# A helical minibinder against FliT

The target was the flagellar protein FliT from Candidatus Caldatribacterium: MGREPLELLEELLKVTLEMHGEVLAGSLDRLPEYLTARQHLIDALGPLLQELGDADRSQALALLREIVEKDEEVRHWVEELLKRELTSLKEGQRTVQAMRAFRENLGGSASSRFIESEG

The starting design was a 65-residue minibinder: MSRAEKLRKELIELAKNSNNDKAWLAALAGIIEILMELEEFNEQIPKQIEIFKKLDKKKKGGKKK

The two are predicted to dock like this:
């Protein structure tokens, strides 16, 4: 309470830019910290944006647009990482299934010791 | 359905196989929750931008006060 909306938007942009730089450099270690800081700012901003005067609205729009642009870049990077990890999980499951089918076709004597360990 | 929700469904389906490292799945689930927060933010802020654009258009001819 007491902080002006433009000051909160400028701080939100600052946190977003820091998050963006670290994520694009490949570091996700501090994402929870950034998101916590952003959530506090978003919560404070929600009621205050409706109170902006005409003179400040143009600057708020510019800040909001940059925040969204950087946020979308972070989100895209995270989405692509998750897609790659999920694909890797699917490929591993296919490999196990293919090994079972291959073993069944061969009569399985050499592979039977291995298949017990996999369940 | 949002992009994050689609990824969450994929993770849940993969977790049913139980052959995967539970710590890795938990880390991915945590990152998916982060992505959902990013998507929620992107839904709220553009709405506010549209409100501001409509207010500016109504005042374009007046520029008053």
């Amino acid at each position: 309470m007491g902080r002006e909306p433009l000051e909160l938007l400028e701080e939100l942009l600052k946190v977003t830019l820091e998050m963006h730089g670290e994520v694009l450099a490949g570091s996700l270690d501090r994402l929870p910290e950034y998101l916590t800081a952003r959530q506090h700012l978003i919560d404070a901003l929600g009621p205050l944006l409706q109170e902006l005067g005409d003179a400040d609205r143009s600057q708020a729009l510019a800040l909001l647009r940059e925040i969204v642009e950087k946020d979308e870049e972070v989100r895209h990077w995270v989405e692509e990482l998750l897609k790659r990890e999920l694909t890797s999980l699917k490929e591993g499951q296919r490999t196990v299934q293919a090994m079972r089918a291959f073993r069944e076709n061969l009569g399985g004597s050499a592979s039977s010791r291995f298949i017990e360990s996999e369940g | 359905m949002s992009r994050a929700e689609k990824l969450r469904k994929e993770l849940i389906e993969l977790a049913k196989n139980s052959n995967n490292d539970k710590a890795w799945l938990a880390a991915l689930a945590g990152i998916i929750e982060i992505l959902m927060e990013l998507e929620e933010f992107n839904e709220q802020i553009p709405k506010q931008i549209e409100i501001f654009k409509k207010l500016d258009k109504k005042k374009k001819g007046g520029k008053k006060k």

The site was a long, mostly helical surface of FliT. The binder's first helix lay against target Glu79, Leu82, Leu86, Leu89 and Lys90. Its second helix ran from target Glu85 and Leu89, past Met19, Leu35 and Arg75, to Leu49, Leu61 and Leu64, ending near Asp54 and Arg57. All structures and effects described here came from computation, and none was measured in an experiment.

## The Leu49 patch and the middle of the site

The Q48I variant was predicted to bind better than the starting design. Binder Gln48, on the second helix, had rested against target Leu49, and isoleucine kept that contact while also reaching target Ile42. A branched hydrocarbon probably suited these aliphatic neighbours better than a polar amide did. Although binder Phe41 lost touch with target Asp71, this variant became the working design.

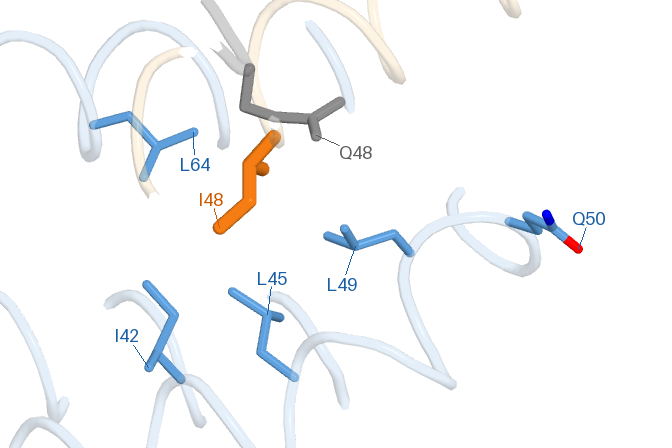
Q48I beside target Ile42, Leu45, Leu49 and Leu64, with the old side chain gray, the new one orange and target residues blue. Only one of the repeated predictions is pictured each time, with dashes for its possible hydrogen bonds; the discussion ignores those that don't recur across predictions.

With S18F/N42K, predicted affinity fell sharply, and the pair was dropped. Binder Ser18, in the loop between the helices, had only grazed target Gln93, while binder Asn42 had been at the fringe of target Asp71 and Arg75. The variant could not be placed reliably on FliT, so there were no new contacts to interpret, and neither mutation could be singled out.

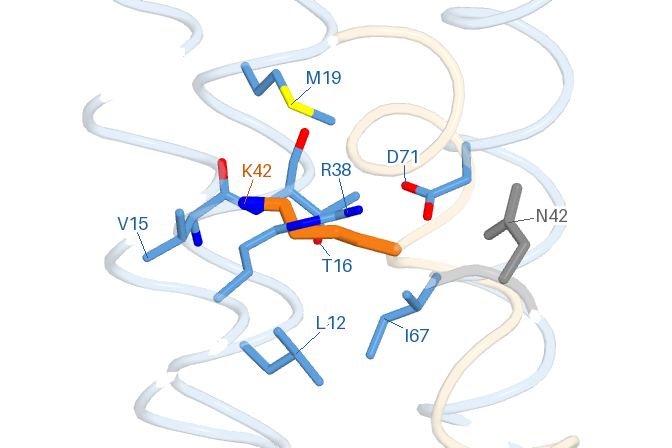
N42K, with the variant laid onto the earlier design's pose, shown with target Met19, Arg38, Ile67 and Asp71.

## The first helix at Leu82 and Leu86

L7F raised predicted affinity by a large margin and was carried forward. Binder Leu7 had sat against target Leu82 and Leu86. Phenylalanine retained both and extended to Glu79 and Lys83. Long charged side chains have hydrocarbon stems that can support a ring, so the likely explanation was fuller coverage of this face of the target helix. A contact between binder Ile34 and target Pro32 disappeared along the way.

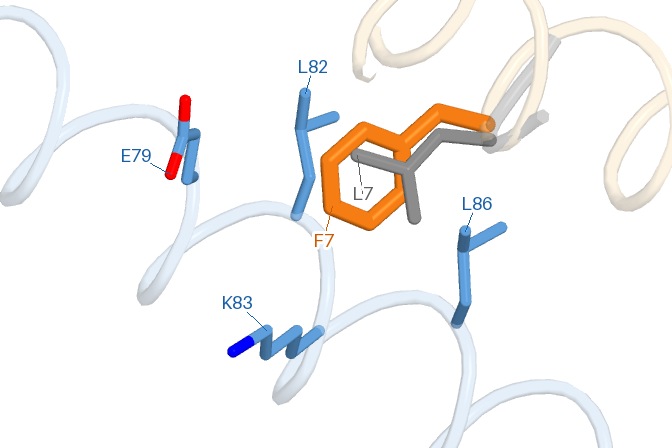
L7F with target Glu79, Leu82, Lys83 and Leu86.

## The central stretch of the second helix

I45R, made on the Q48I/L7F design, underperformed badly in silico and was discarded. Binder Ile45 had nestled against target Leu64 and Val68. Arginine kept Val68 and formed a salt bridge with Glu72, but it left Leu64 and brought its charge close to target Arg75. Contacts also shifted nearby, with binder Phe41 losing target Leu12 and binder Ile48 losing Leu49. The ion pair apparently could not repay the disturbed hydrophobic packing.

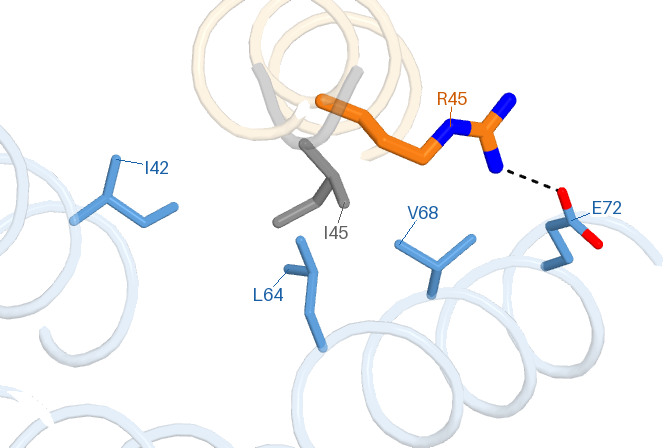
I45R with target Ile42, Leu64, Val68 and Glu72.

The L38K variant was predicted to bind far worse and was not kept. Binder Leu38 had been surrounded by target Met19, Leu35, Val74 and Arg75. With lysine there, no trustworthy arrangement of the complex emerged. The old contacts suggested a reason, since a positive charge would be costly to bury among nonpolar side chains and next to an arginine.

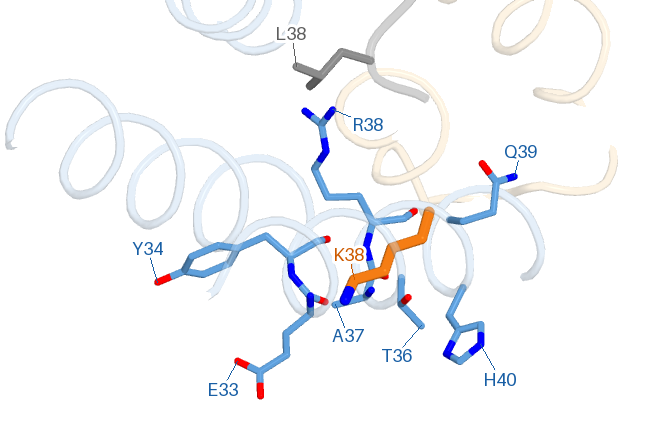
L38K, with the variant laid onto the earlier design's pose, shown with target Tyr34, Thr36, Arg38 and Gln39.

Q44T lowered predicted affinity, so the glutamine stayed. Binder Gln44 had made a hydrogen bond to target Gln39, whereas the shorter threonine lay against target Ile42 instead. Binder Ile34 and Phe41 regained their contacts with target Pro32 and Asp71, but the hydrogen bond seemed to be worth more than this extra packing.

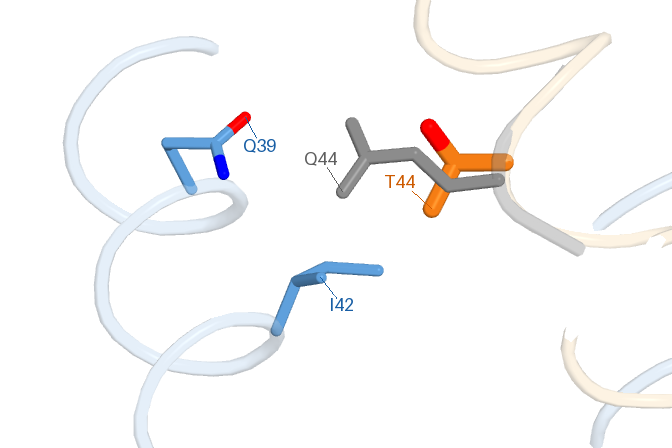
Q44T with target Gln39 and Ile42.

## Around Leu89 and Arg38

The L14Y variant underperformed the working design in silico and was set aside. Binder Leu14, late in the first helix, had spanned target Leu86, Leu89 and Lys90. Tyrosine held the last two and reached Gln93, but gave up Leu86. Binder Asn20 and Trp24 also lost contact with target Leu89 and Ser88, respectively. The ring may have been the wrong shape for the space that leucine filled.

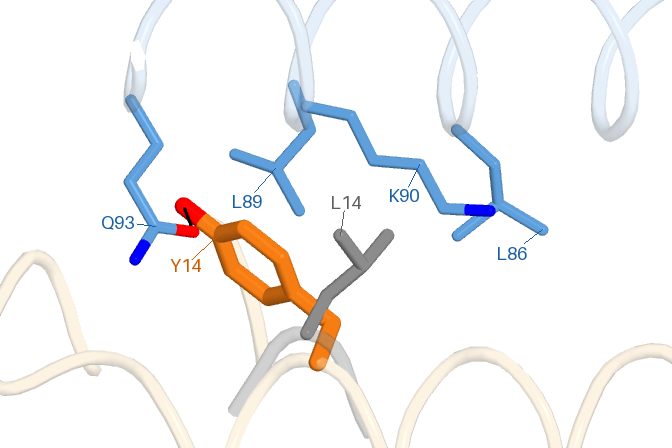
L14Y with target Leu86, Leu89, Lys90 and Gln93.

For N17S/F41Y, predicted affinity fell, and neither mutation was retained. In the binder's loop, Ser17 made a backbone hydrogen bond to target Gln93, which Asn17 had only brushed. Binder Phe41 had contacted target Leu12, Arg38 and Ile42, and tyrosine lost Leu12. Binder Leu38 also slipped away from target Arg75. A hydroxyl could be unwelcome near Leu12, but the two mutations were not tested separately.

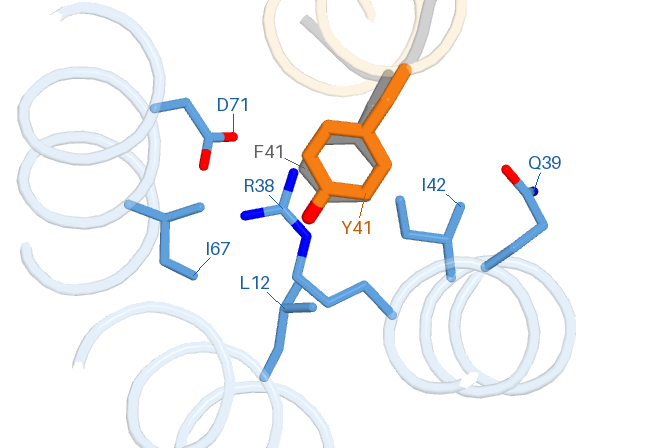
F41Y with target Leu12, Arg38, Gln39, Ile42, Ile67 and Asp71.

W24Y/P46K outperformed the working design in silico, and both mutations were carried forward. Binder Tyr24 preserved the tryptophan's hydrogen bond to target Glu85 and its packing against Glu85 and Leu89, though not its contact with Ser88. Binder Pro46 had made no lasting contact, and Lys46 sat near the similarly charged target Arg75. These contacts did not explain the gain. Removing a mid-helix proline may have made the second helix more regular, and neighbouring binder Ile45 did gain target Ile42, but the credit could not be divided.

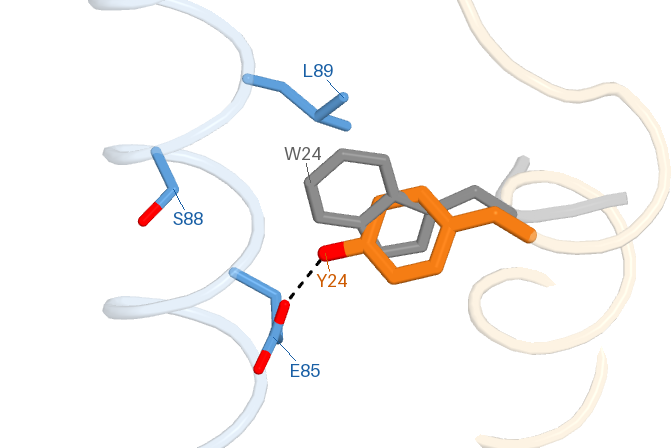
W24Y with target Glu85, Ser88 and Leu89.

## The flanks and far end of the second helix

E37R, made on the Q48I/L7F/W24Y/P46K design, left predicted affinity essentially unchanged and was not adopted. Binder Glu37 had leaned on target Leu35, and arginine did the same while adding a hydrogen bond to Thr36. Tolerance of a charge reversal suggested that this position mainly offered the stem of a long side chain.

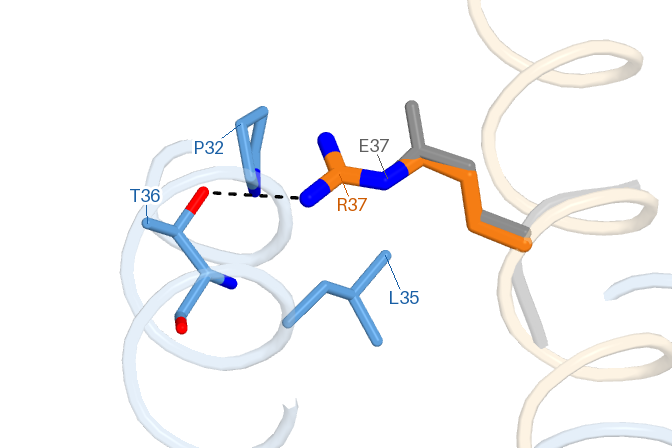
E37R with target Pro32, Leu35 and Thr36.

The N42E variant was predicted to bind about as well as the working design, which stayed as it was. Binder Asn42 had made only glancing contact with target Val68 and Arg75. Glutamate formed a salt bridge with Arg75 but also pressed against the acidic Asp71 and Glu72. Binder Lys46 paired with target Glu72, while binder Leu38 lost Met19. On this patch of mixed charge, the gains and penalties plausibly cancelled.

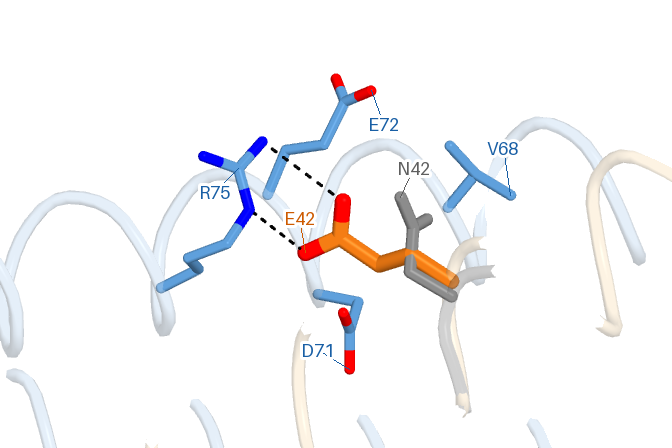
N42E with target Val68, Asp71, Glu72 and Arg75.

F52L made no appreciable difference in silico, and phenylalanine was retained. Binder Phe52 had covered target Leu49, Leu52, Arg57, Ala60, Leu61 and Leu64. Leucine no longer reached Ala60 or Leu64 but kept the rest, so a smaller hydrophobic residue appeared sufficient here.

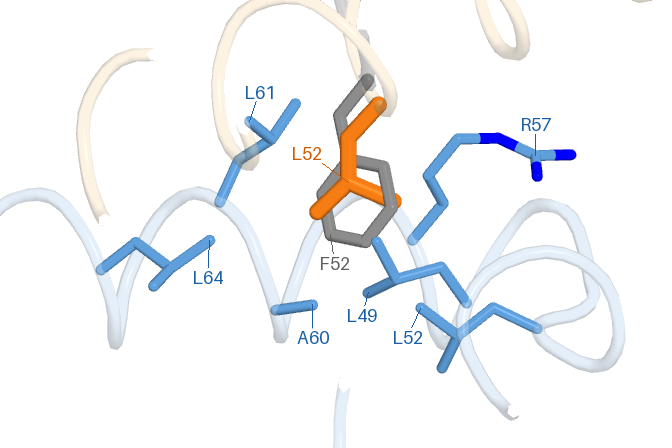
F52L with target Leu49, Leu52, Arg57, Ala60, Leu61 and Leu64.

## Along the target helix from Arg75 to Gln93

L14F/L35K sent predicted affinity steeply down and was rejected. Binder Phe14 kept target Leu89 and Lys90 but, like the tyrosine before it, lost Leu86. It also lacked the backbone hydrogen bond to Gln93 that Leu14 made in the working design. Binder Leu35 had lain across target Arg75, Val78 and Glu79, and lysine shifted from Arg75 toward Leu82. In the first helix, binder Arg3 lost its salt bridge to target Glu79, and Phe7 lost Lys83. Either mutation could have contributed.

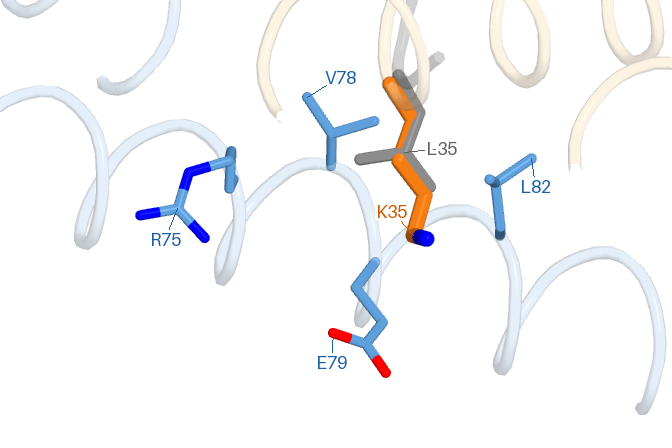
L35K with target Arg75, Val78, Glu79 and Leu82.

The I31F variant was predicted to bind worse, so isoleucine remained. Binder Ile31 had contacted target Leu28 and Leu82. Phenylalanine kept both and added Leu81, but binder Leu38 came away from target Met19. The extra bulk may have nudged the second helix out of its fit, although the contacts were not decisive.

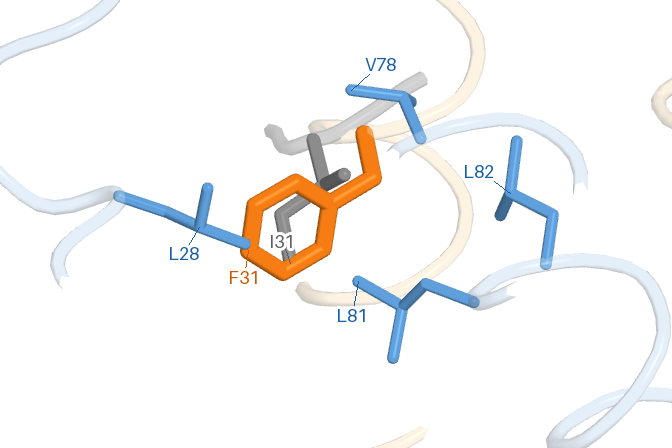
I31F with target Leu28, Val78, Leu81 and Leu82.

With L35R, predicted affinity fell a long way, and the mutation was left out. Arginine kept the binder leucine's contacts with target Val78 and Glu79 and formed a salt bridge with the latter. However, packing against target Arg75 gave way to a close approach of like charges, and binder Leu14 lost target Leu86. Both basic residues tried at position 35 lost the Arg75 packing, suggesting that this spot suited an uncharged, nonpolar side chain.

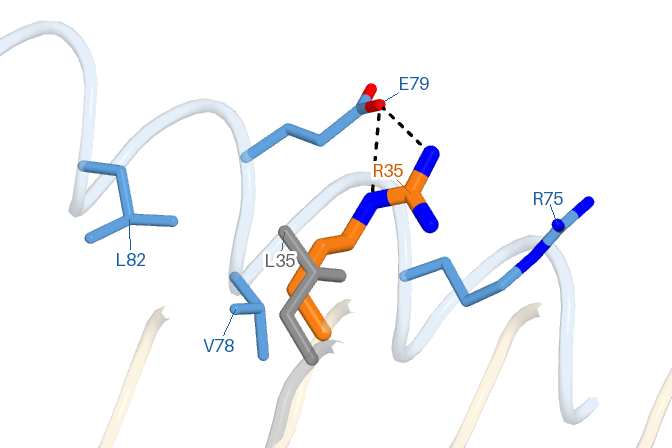
L35R with target Arg75, Val78, Glu79 and Leu82.

## The edge at Arg57

D56W performed on a par with the working design in silico and was not taken up. Binder Asp56 had formed a salt bridge with target Arg57. Tryptophan lay against the same arginine instead, and binder Ile51 picked up target Leu49. Aromatic rings often associate well with arginine, so one useful interaction may simply have replaced another.

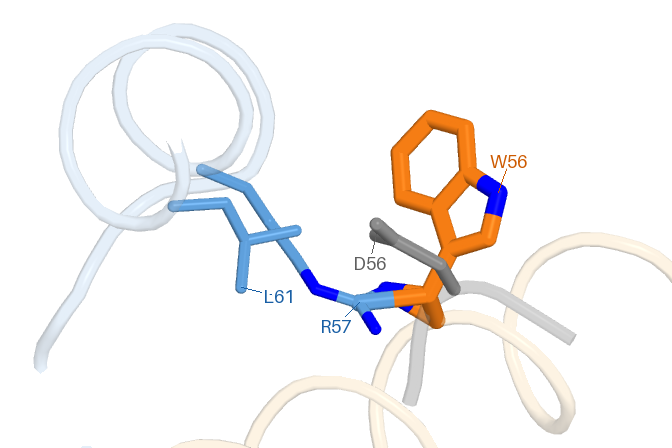
D56W with target Arg57 and Leu61.

## The resulting interface

The best design overall carried L7F/W24Y/P46K/Q48I. Its complex was modelled with confidence, and it was predicted to bind far better than the starting design.

Its sequence was: MSRAEKFRKELIELAKNSNNDKAYLAALAGIIEILMELEEFNEQIKKIIEIFKKLDKKKKGGKKK

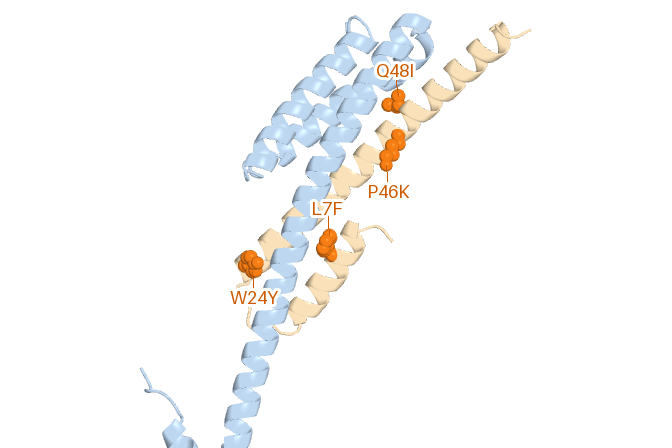
The whole final complex, with the target pale blue, the binder pale orange and the side chains that differ from the start as orange spheres.

The predictions favored a hydrophobic strip along both binder helices. On the first, that meant phenylalanine at position 7, over target Leu82 and Leu86, and leucine rather than an aromatic ring at 14. On the second, it meant aliphatic residues at 31, 35, 38, 45 and 48, facing target Leu28, Val78, Met19, Leu64 and Leu49 in turn. Glutamine at 44 was preferred to threonine opposite target Gln39. Tyr24 and Lys46 were favored only as a pair, and phenylalanine remained the safer choice at 41. Binder positions 37, 52 and 56 were more permissive, and 42 accepted glutamate.

Above all, the predictions argued against putting a positive charge at binder positions 35, 38 or 45, where nonpolar target surface adjoins Arg75, even when the new residue could form a salt bridge.